A binder for this site on a Bacteroidota 3-hydroxyacyl-ACP dehydratase faces a mixed surface: exposed nonpolar side chains lie among charged groups and loop backbone that lose their hydrogen bonds to water when covered. A 65-residue minibinder was varied against this surface, each trial starting from the best design so far. All structures and binding effects were computed, not measured, and may be mistaken.

Target sequence: MLHDNLYKIDAFTNVDGKIEASLTIDAAHKIFEGHFPGQPVLPGVCMMQIFKELLEKANGQKLFMYQADSSKFLSMVDPHQTRRLNFVIDYTSTEGYIKANGILKSEDVTFLKLSNCSFKVEIN

Starting binder sequence: DSPLIRRVARDMRMLRFEGLDPDVLELLIELFREFMGGIAAQSDDEEDREAYDEVVSAYREAIAQ

The two are predicted to dock like this:
Amino acid sequence: MLHDNLYKIDAFTNVDGKIEASLTIDAAHKIFEGHFPGQPVLPGVCMMQIFKELLEKANGQKLFMYQADSSKFLSMVDPHQTRRLNFVIDYTSTEGYIKANGILKSEDVTFLKLSNCSFKVEIN
Amino acid sequence: DSPLIRRVARDMRMLRFEGLDPDVLELLIELFREFMGGIAAQSDDEEDREAYDEVVSAYREAIAQ
Repeated sequence: MLHDNLYKIDAFTNVDGKIEASLTIDAAHKIFEGHFPGQPVLPGVCMMQIFKELLEKANGQKLFMYQADSSKFLSMVDPHQTRRLNFVIDYTSTEGYIKANGILKSEDVTFLKLSNCSFKVEIN
Repeated sequence: DSPLIRRVARDMRMLRFEGLDPDVLELLIELFREFMGGIAAQSDDEEDREAYDEVVSAYREAIAQ
């Protein structure tokens, strides 16, 4: 899990199927030693994992993503230049399923847009 | 055509493995397989499946080092 490892949640709301979260990235995380030396960039798979973890927090359940219609990686996240990130997520929940859209951004820049990502609830 | 899987696969392959903690490599490939495995299996584009397989193979080799 990346929460409290790669990033921390500074603020979180979940109202009527809309999540708004403020995040701080640990720029000293050892992921950035390999991605990339001298020029740290938050990996795309980490952005997707953060998206899933926020949905899990909002729903109180473990999730598995099985479909994503589209994504746009619009800008690179350098954690030294952009320490505070905002993830805005709109989702609908039906029994055992979640469909969500997400935008990862800062004040001035949009980094990632995820459209029609589908999740199944993992039942233990 | 899926720009997500090829973009993510390219990002994963640009990682510099030397000196990186094996636990980081295992975390990244686990995430990659979780998000991309189903998409690759269902894609009509053989290049998507090839891009997926190349990442998995490269990371498994690096971890075995």

## Trial 1

Leu20Asn replaced a binder loop residue resting against target Glu33 and Gly34. The variant was predicted to match the starting design, which was retained. Asn20 only grazed target Gly34, suggesting that the leucine's packing contributed little.

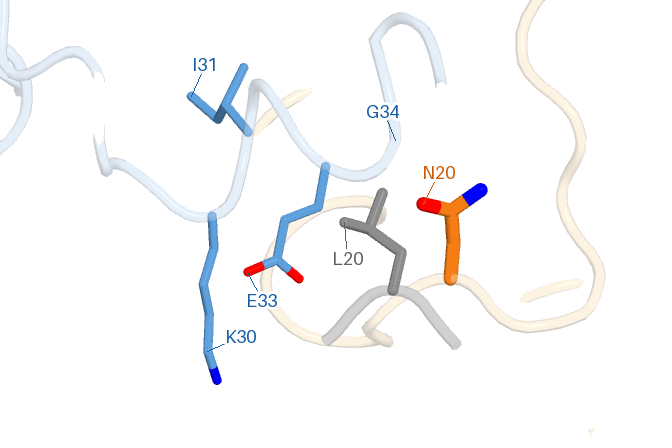
Leu20Asn beside target Glu33 and Gly34, with the old side chain gray, the new one orange and target residues blue. Here and below, any dashes link polar atoms that lie close in one sampled model; the text follows the consensus of the predictions, so the two can differ.

## Trial 2

Met12Tyr and Met14Phe altered helix 1 residues touching target Val45 and Phe36, respectively; Arg16Thr altered a loop residue that touched target Pro37 and shared a backbone hydrogen bond with Gly34. The result was a weaker predicted binder and was dropped. It could not be placed reliably on the target, leaving the cause unresolved.

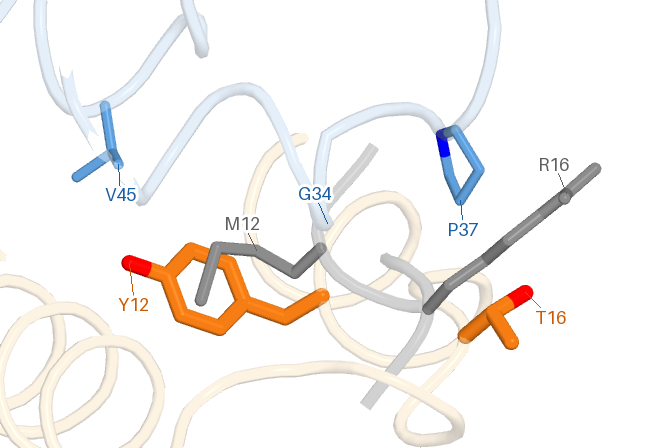
Arg16Thr and Met12Tyr with target Gly34, Pro37 and Val45.

## Trial 3

Val8Ile enlarged a helix 1 side chain lying against target Phe73. Computed binding was tighter, and the substitution was kept. Ile8 reached target Gly44 as well as Phe73, while binder Leu4 gained contact with target Met48. The added carbon probably filled nonpolar space more completely.

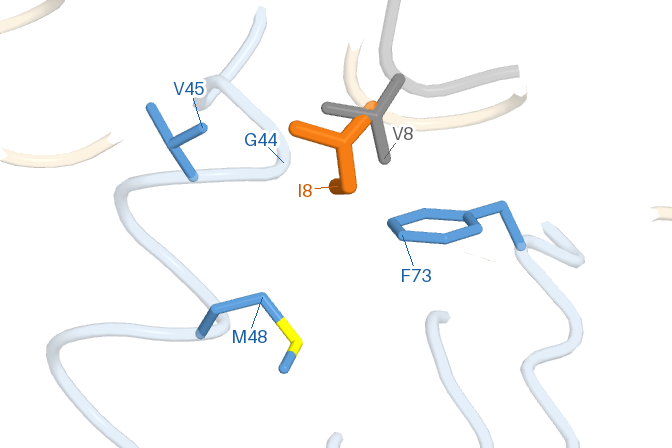
Val8Ile with target Gly44, Val45, Met48 and Phe73.

## Trial 4

In helix 2, Leu27Glu replaced a residue touching target Met1 and Leu2, and Gln42Asp one grazing target Tyr66. This binder was predicted to underperform the best design so far and was discarded. Both new side chains made only marginal contact. Binder Leu28 reached target Ile31, but binder Leu31 and Phe32 lost target Val45, a possible cost attributable to neither substitution alone.

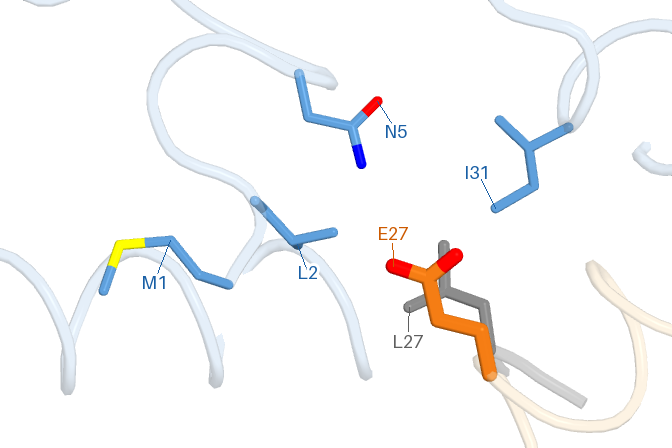
Leu27Glu with target Met1, Leu2, Asn5 and Ile31.

## Trial 5

Leu25Met, Leu27Glu and Phe35Thr were combined in helix 2. Leu25 had no persistent target contact, Leu27 touched target Met1 and Leu2, and Phe35 lay against target Met48, Gln49, Lys52 and Met65. A far stronger predicted binder resulted, and all three were carried forward.

Met25 remained uninvolved, Glu27 made glancing contacts, and Thr35 retained target Met48 and Gln49. Binder Glu18, Leu28 and Gln42 gained target Phe36, Ile31 and Tyr66, respectively, while binder residues 14 to 16 lost some contacts. A smaller residue 35 may have let the helix settle better, although its effect was not isolated.

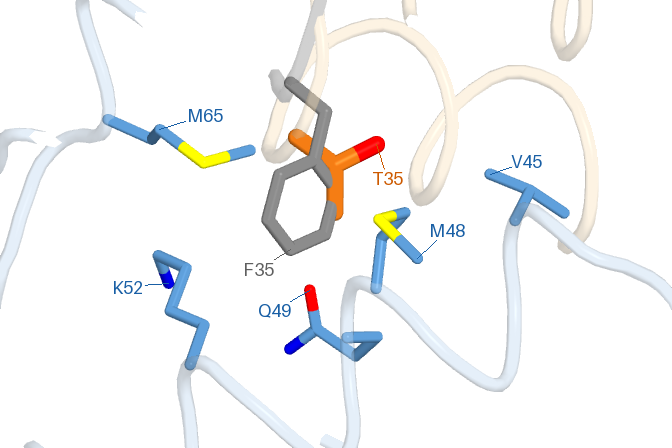
Phe35Thr with target Met48, Gln49, Lys52 and Met65.

## Trial 6

Gly38Leu added a side chain where helix 2 skimmed target Phe64, Met65 and Tyr66. Computed binding was far weaker, and glycine stayed. No reliable binding mode emerged, plausibly because leucine found no room against the target strand.

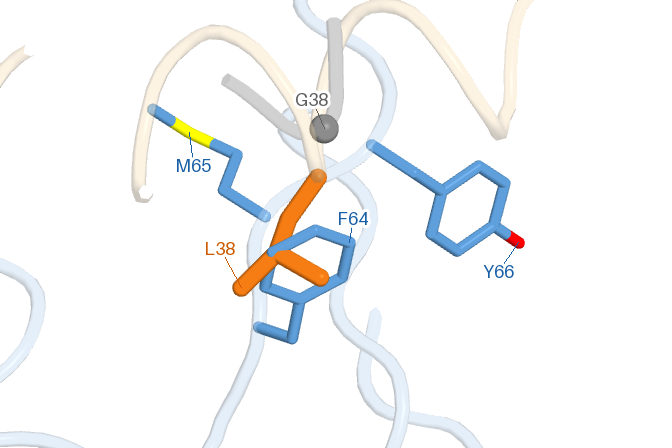
Gly38Leu laid onto the earlier design's pose, with target Phe64, Met65 and Tyr66.

## Trial 7

Thr35Val exchanged a hydroxyl for a methyl group on the residue touching target Met48 and Gln49. The variant was predicted to fall far short of the best design so far and was rejected. The binder shifted, bringing Val35 against target Met76 and costing binder Leu4, Ile8 and Glu18 contacts. Because the two side chains are similar in size, threonine's polarity probably mattered, though no specific hydrogen bond was identified.

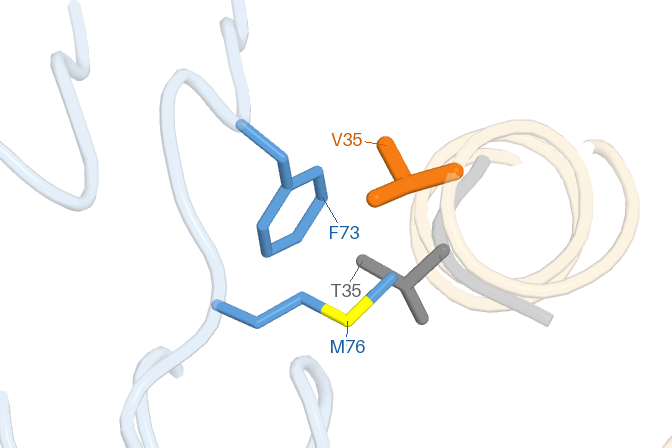
Thr35Val with target Phe73 and Met76, the old binder laid onto the new pose.

## Trial 8

Thr35Val was paired with Gly38Met, changing the residues beside target Met48 and Gln49 and the Phe64 to Tyr66 strand. This gave a far weaker predicted binder, which was not kept. Its placement was uncertain; hydroxyl loss and crowding at position 38 could both have contributed.

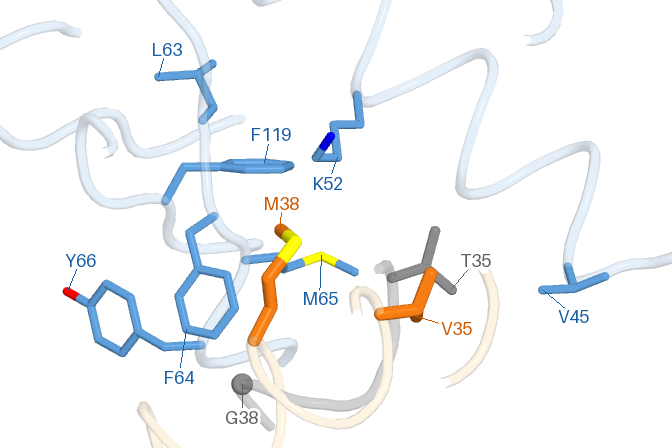
Thr35Val and Gly38Met laid onto the earlier design's pose, with target Val45, Lys52, Phe64, Met65 and Tyr66.

## Trial 9

Arg7Gln replaced a helix 1 residue lying on target Phe73, and Glu34Asn a helix 2 residue brushing target Gln49 and Lys52. Computed binding tightened, and both were adopted.

Gln7 kept target Phe73 and hydrogen-bonded to Ser71, whereas binder Asn34 remained peripheral. Binder Glu18 lost target Phe36, but binder Asp11 now nestled against target His35, hydrogen-bonding to it and to the Gly44 backbone. These polar contacts may explain the gain, though neither substitution was tested alone.

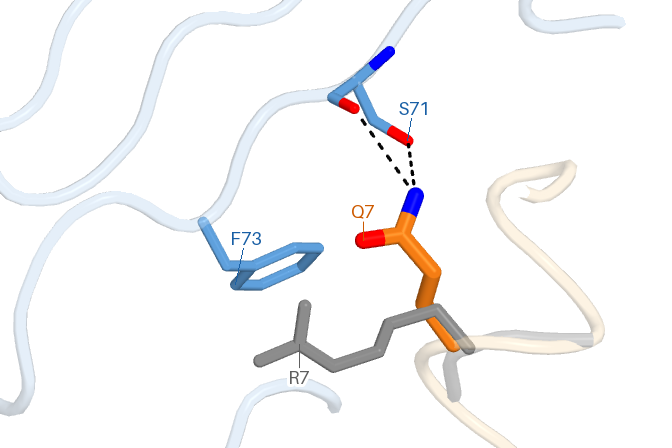
Arg7Gln with target Ser71 and Phe73.

## Trial 10

Gln7Met removed the amide bonded to target Ser71, and Arg16Pro replaced the loop residue that touched target Pro37 and was again bonded to the Gly34 backbone. The binder was predicted to underperform the best design so far by a wide margin and was dropped.

Met7 touched target Ser71 and Phe73, and Pro16 touched target Phe36, but both hydrogen bonds disappeared, as did that between binder Asp11 and target His35. Methionine has no polar tip and proline no backbone NH, and added packing apparently could not compensate.

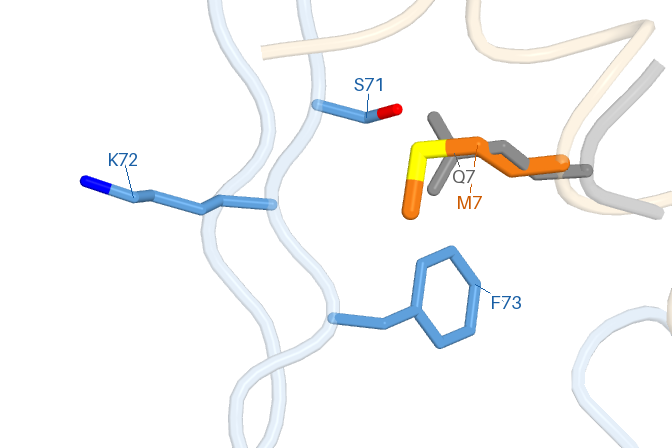
Gln7Met with target Ser71, Lys72 and Phe73.

## Trial 11

Glu27Asp shortened a side chain hydrogen-bonded to target Asn5. The outcome was a comparable predicted binder, and glutamate stayed. Asp27 had no lasting target contact, implying that this bond was dispensable.

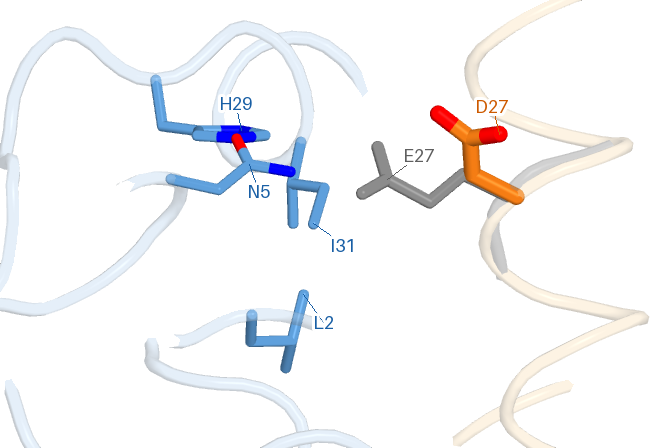
Glu27Asp with target Leu2, Asn5, His29 and Ile31.

## Trial 12

Asp21Pro replaced the loop residue forming a salt bridge with target Lys30. Computed binding weakened, so aspartate was retained. Pro21 merely brushed target Glu33, and binder Asp23 took over the bridge. That replacement may have been less effective, or proline may have constrained the loop unfavorably.

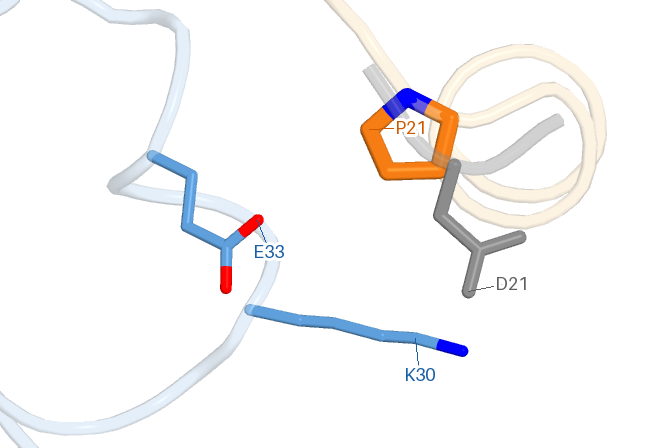
Asp21Pro with target Lys30 and Glu33.

## Trial 13

Asp11Phe, Leu15Ser and Asp21Tyr changed, respectively, the hydrogen-bond partner of target His35 and Gly44, a loop residue covering target Gly34 and His35, and the charge partner of target Lys30. The variant was predicted to trail the best design so far and was discarded. Phe11 met target Phe73, Tyr21 met target Glu33, and Ser15 made little contact. Lost polar pairing and loop packing probably outweighed the new aromatic contacts.

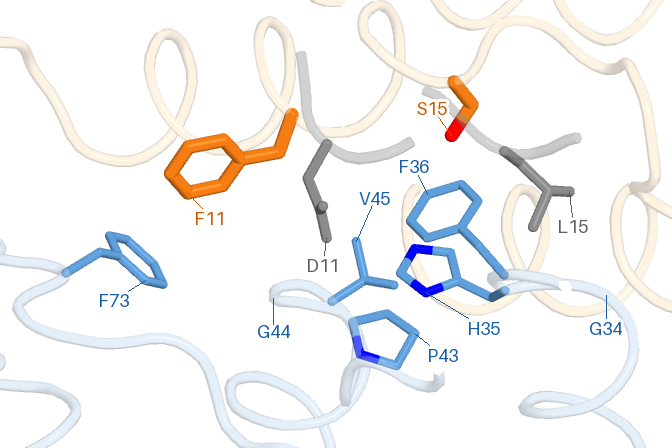
Asp11Phe and Leu15Ser with target Gly34, His35, Gly44 and Phe73.

## Trial 14

Leu20Ile altered the residue against target Glu33 and Gly34, and Glu27His the one bonded to target Asn5. The pair yielded a weaker predicted binder and was dropped. Ile20 preserved its contacts, while His27 only skimmed the target. Binder Asp11 and Leu31 lost packing against target His35 and Val45, respectively, so the cost may have been indirect.

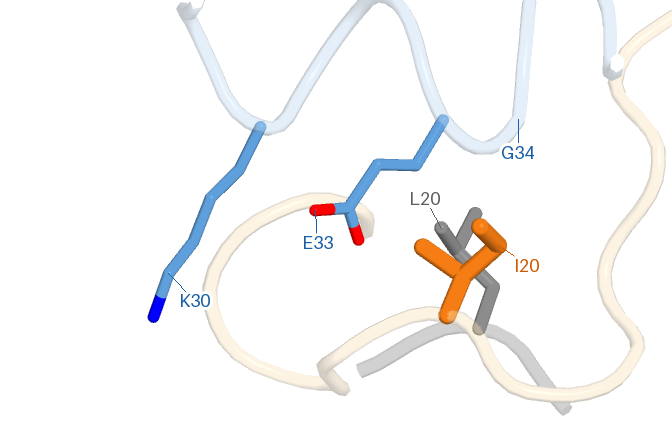
Leu20Ile with target Lys30, Glu33 and Gly34.

## Trial 15

Asp11His, Glu27Gln and Leu28Ser replaced the partners of target His35 and Gly44, of Asn5, and of Ile31, respectively. Computed binding was weaker, and none was kept. His11 lay against target Phe73 without the aspartate's hydrogen bonds, and Gln27 covered target Ile31, which Ser28 scarcely reached. Binder Arg16 also lost its contacts, suggesting a loosened hold around target His35.

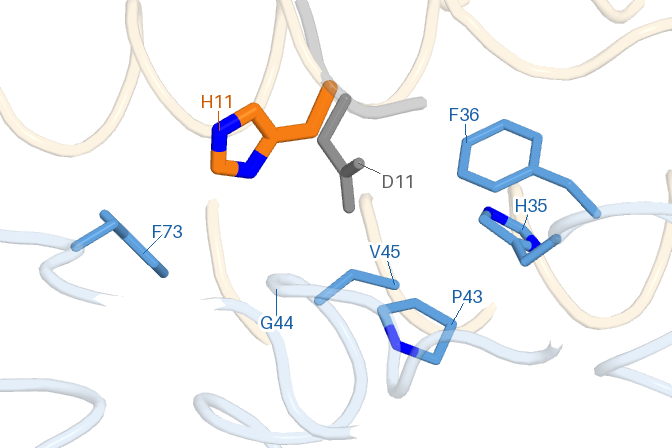
Asp11His with target His35, Gly44 and Phe73.

## Trial 16

Glu27Leu restored the original residue in place of the hydrogen-bond partner of target Asn5. This binder was predicted to match the best design so far, which was retained. Leu27 touched target Met1, Leu2 and Ile31, and binder Glu30 and Leu31 reached target Met1. Position 27 apparently accommodated either nonpolar packing or an acidic group.

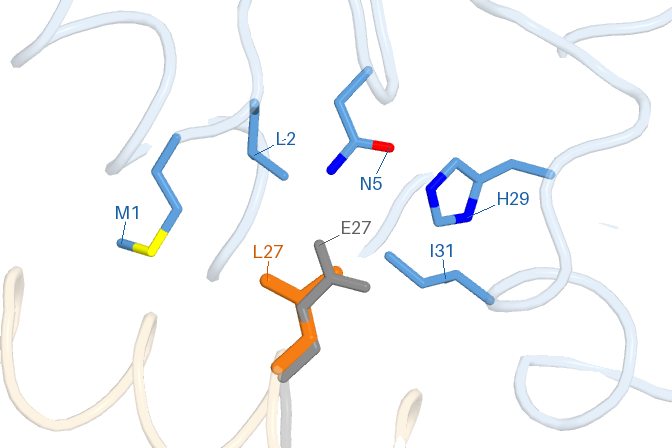
Glu27Leu with target Met1, Leu2, Asn5 and Ile31.

## Final design and target preferences

The best design came from trial 9 and carried Arg7Gln, Val8Ile, Leu25Met, Leu27Glu, Glu34Asn and Phe35Thr. It was predicted to bind far better than the starting design, with a confidently modelled interface.

Final binder sequence: DSPLIRQIARDMRMLRFEGLDPDVMEELIELFRNTMGGIAAQSDDEEDREAYDEVVSAYREAIAQ

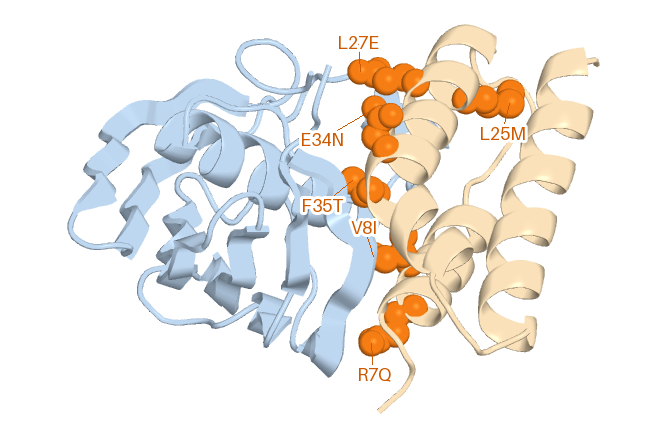
The final complex, with the target pale blue, the binder pale orange and side chains differing from the start as orange spheres.

The predictions favored a nonpolar core bordered by well-placed polar groups. Binder Leu4, Ile8, Met12, Leu31, Phe32 and Met36 together covered target Val45, Met48 and Phe73, with isoleucine preferred over valine at position 8. At the border, the favored design paired Gln7 with target Ser71, Asp11 with target His35 and Gly44, the Arg16 backbone with target Gly34, and Asp21 with target Lys30, although evidence for the first three came only from combined substitutions.

Helix 2 fared best with small, polar threonine at position 35 and glycine at 38, whereas binder positions 20 and 27 tolerated some variation. The predictions disfavored valine at 35, bulk at 38 and proline at 21, as well as combinations placing proline at 16 or aromatic rings at 11, 12 and 14.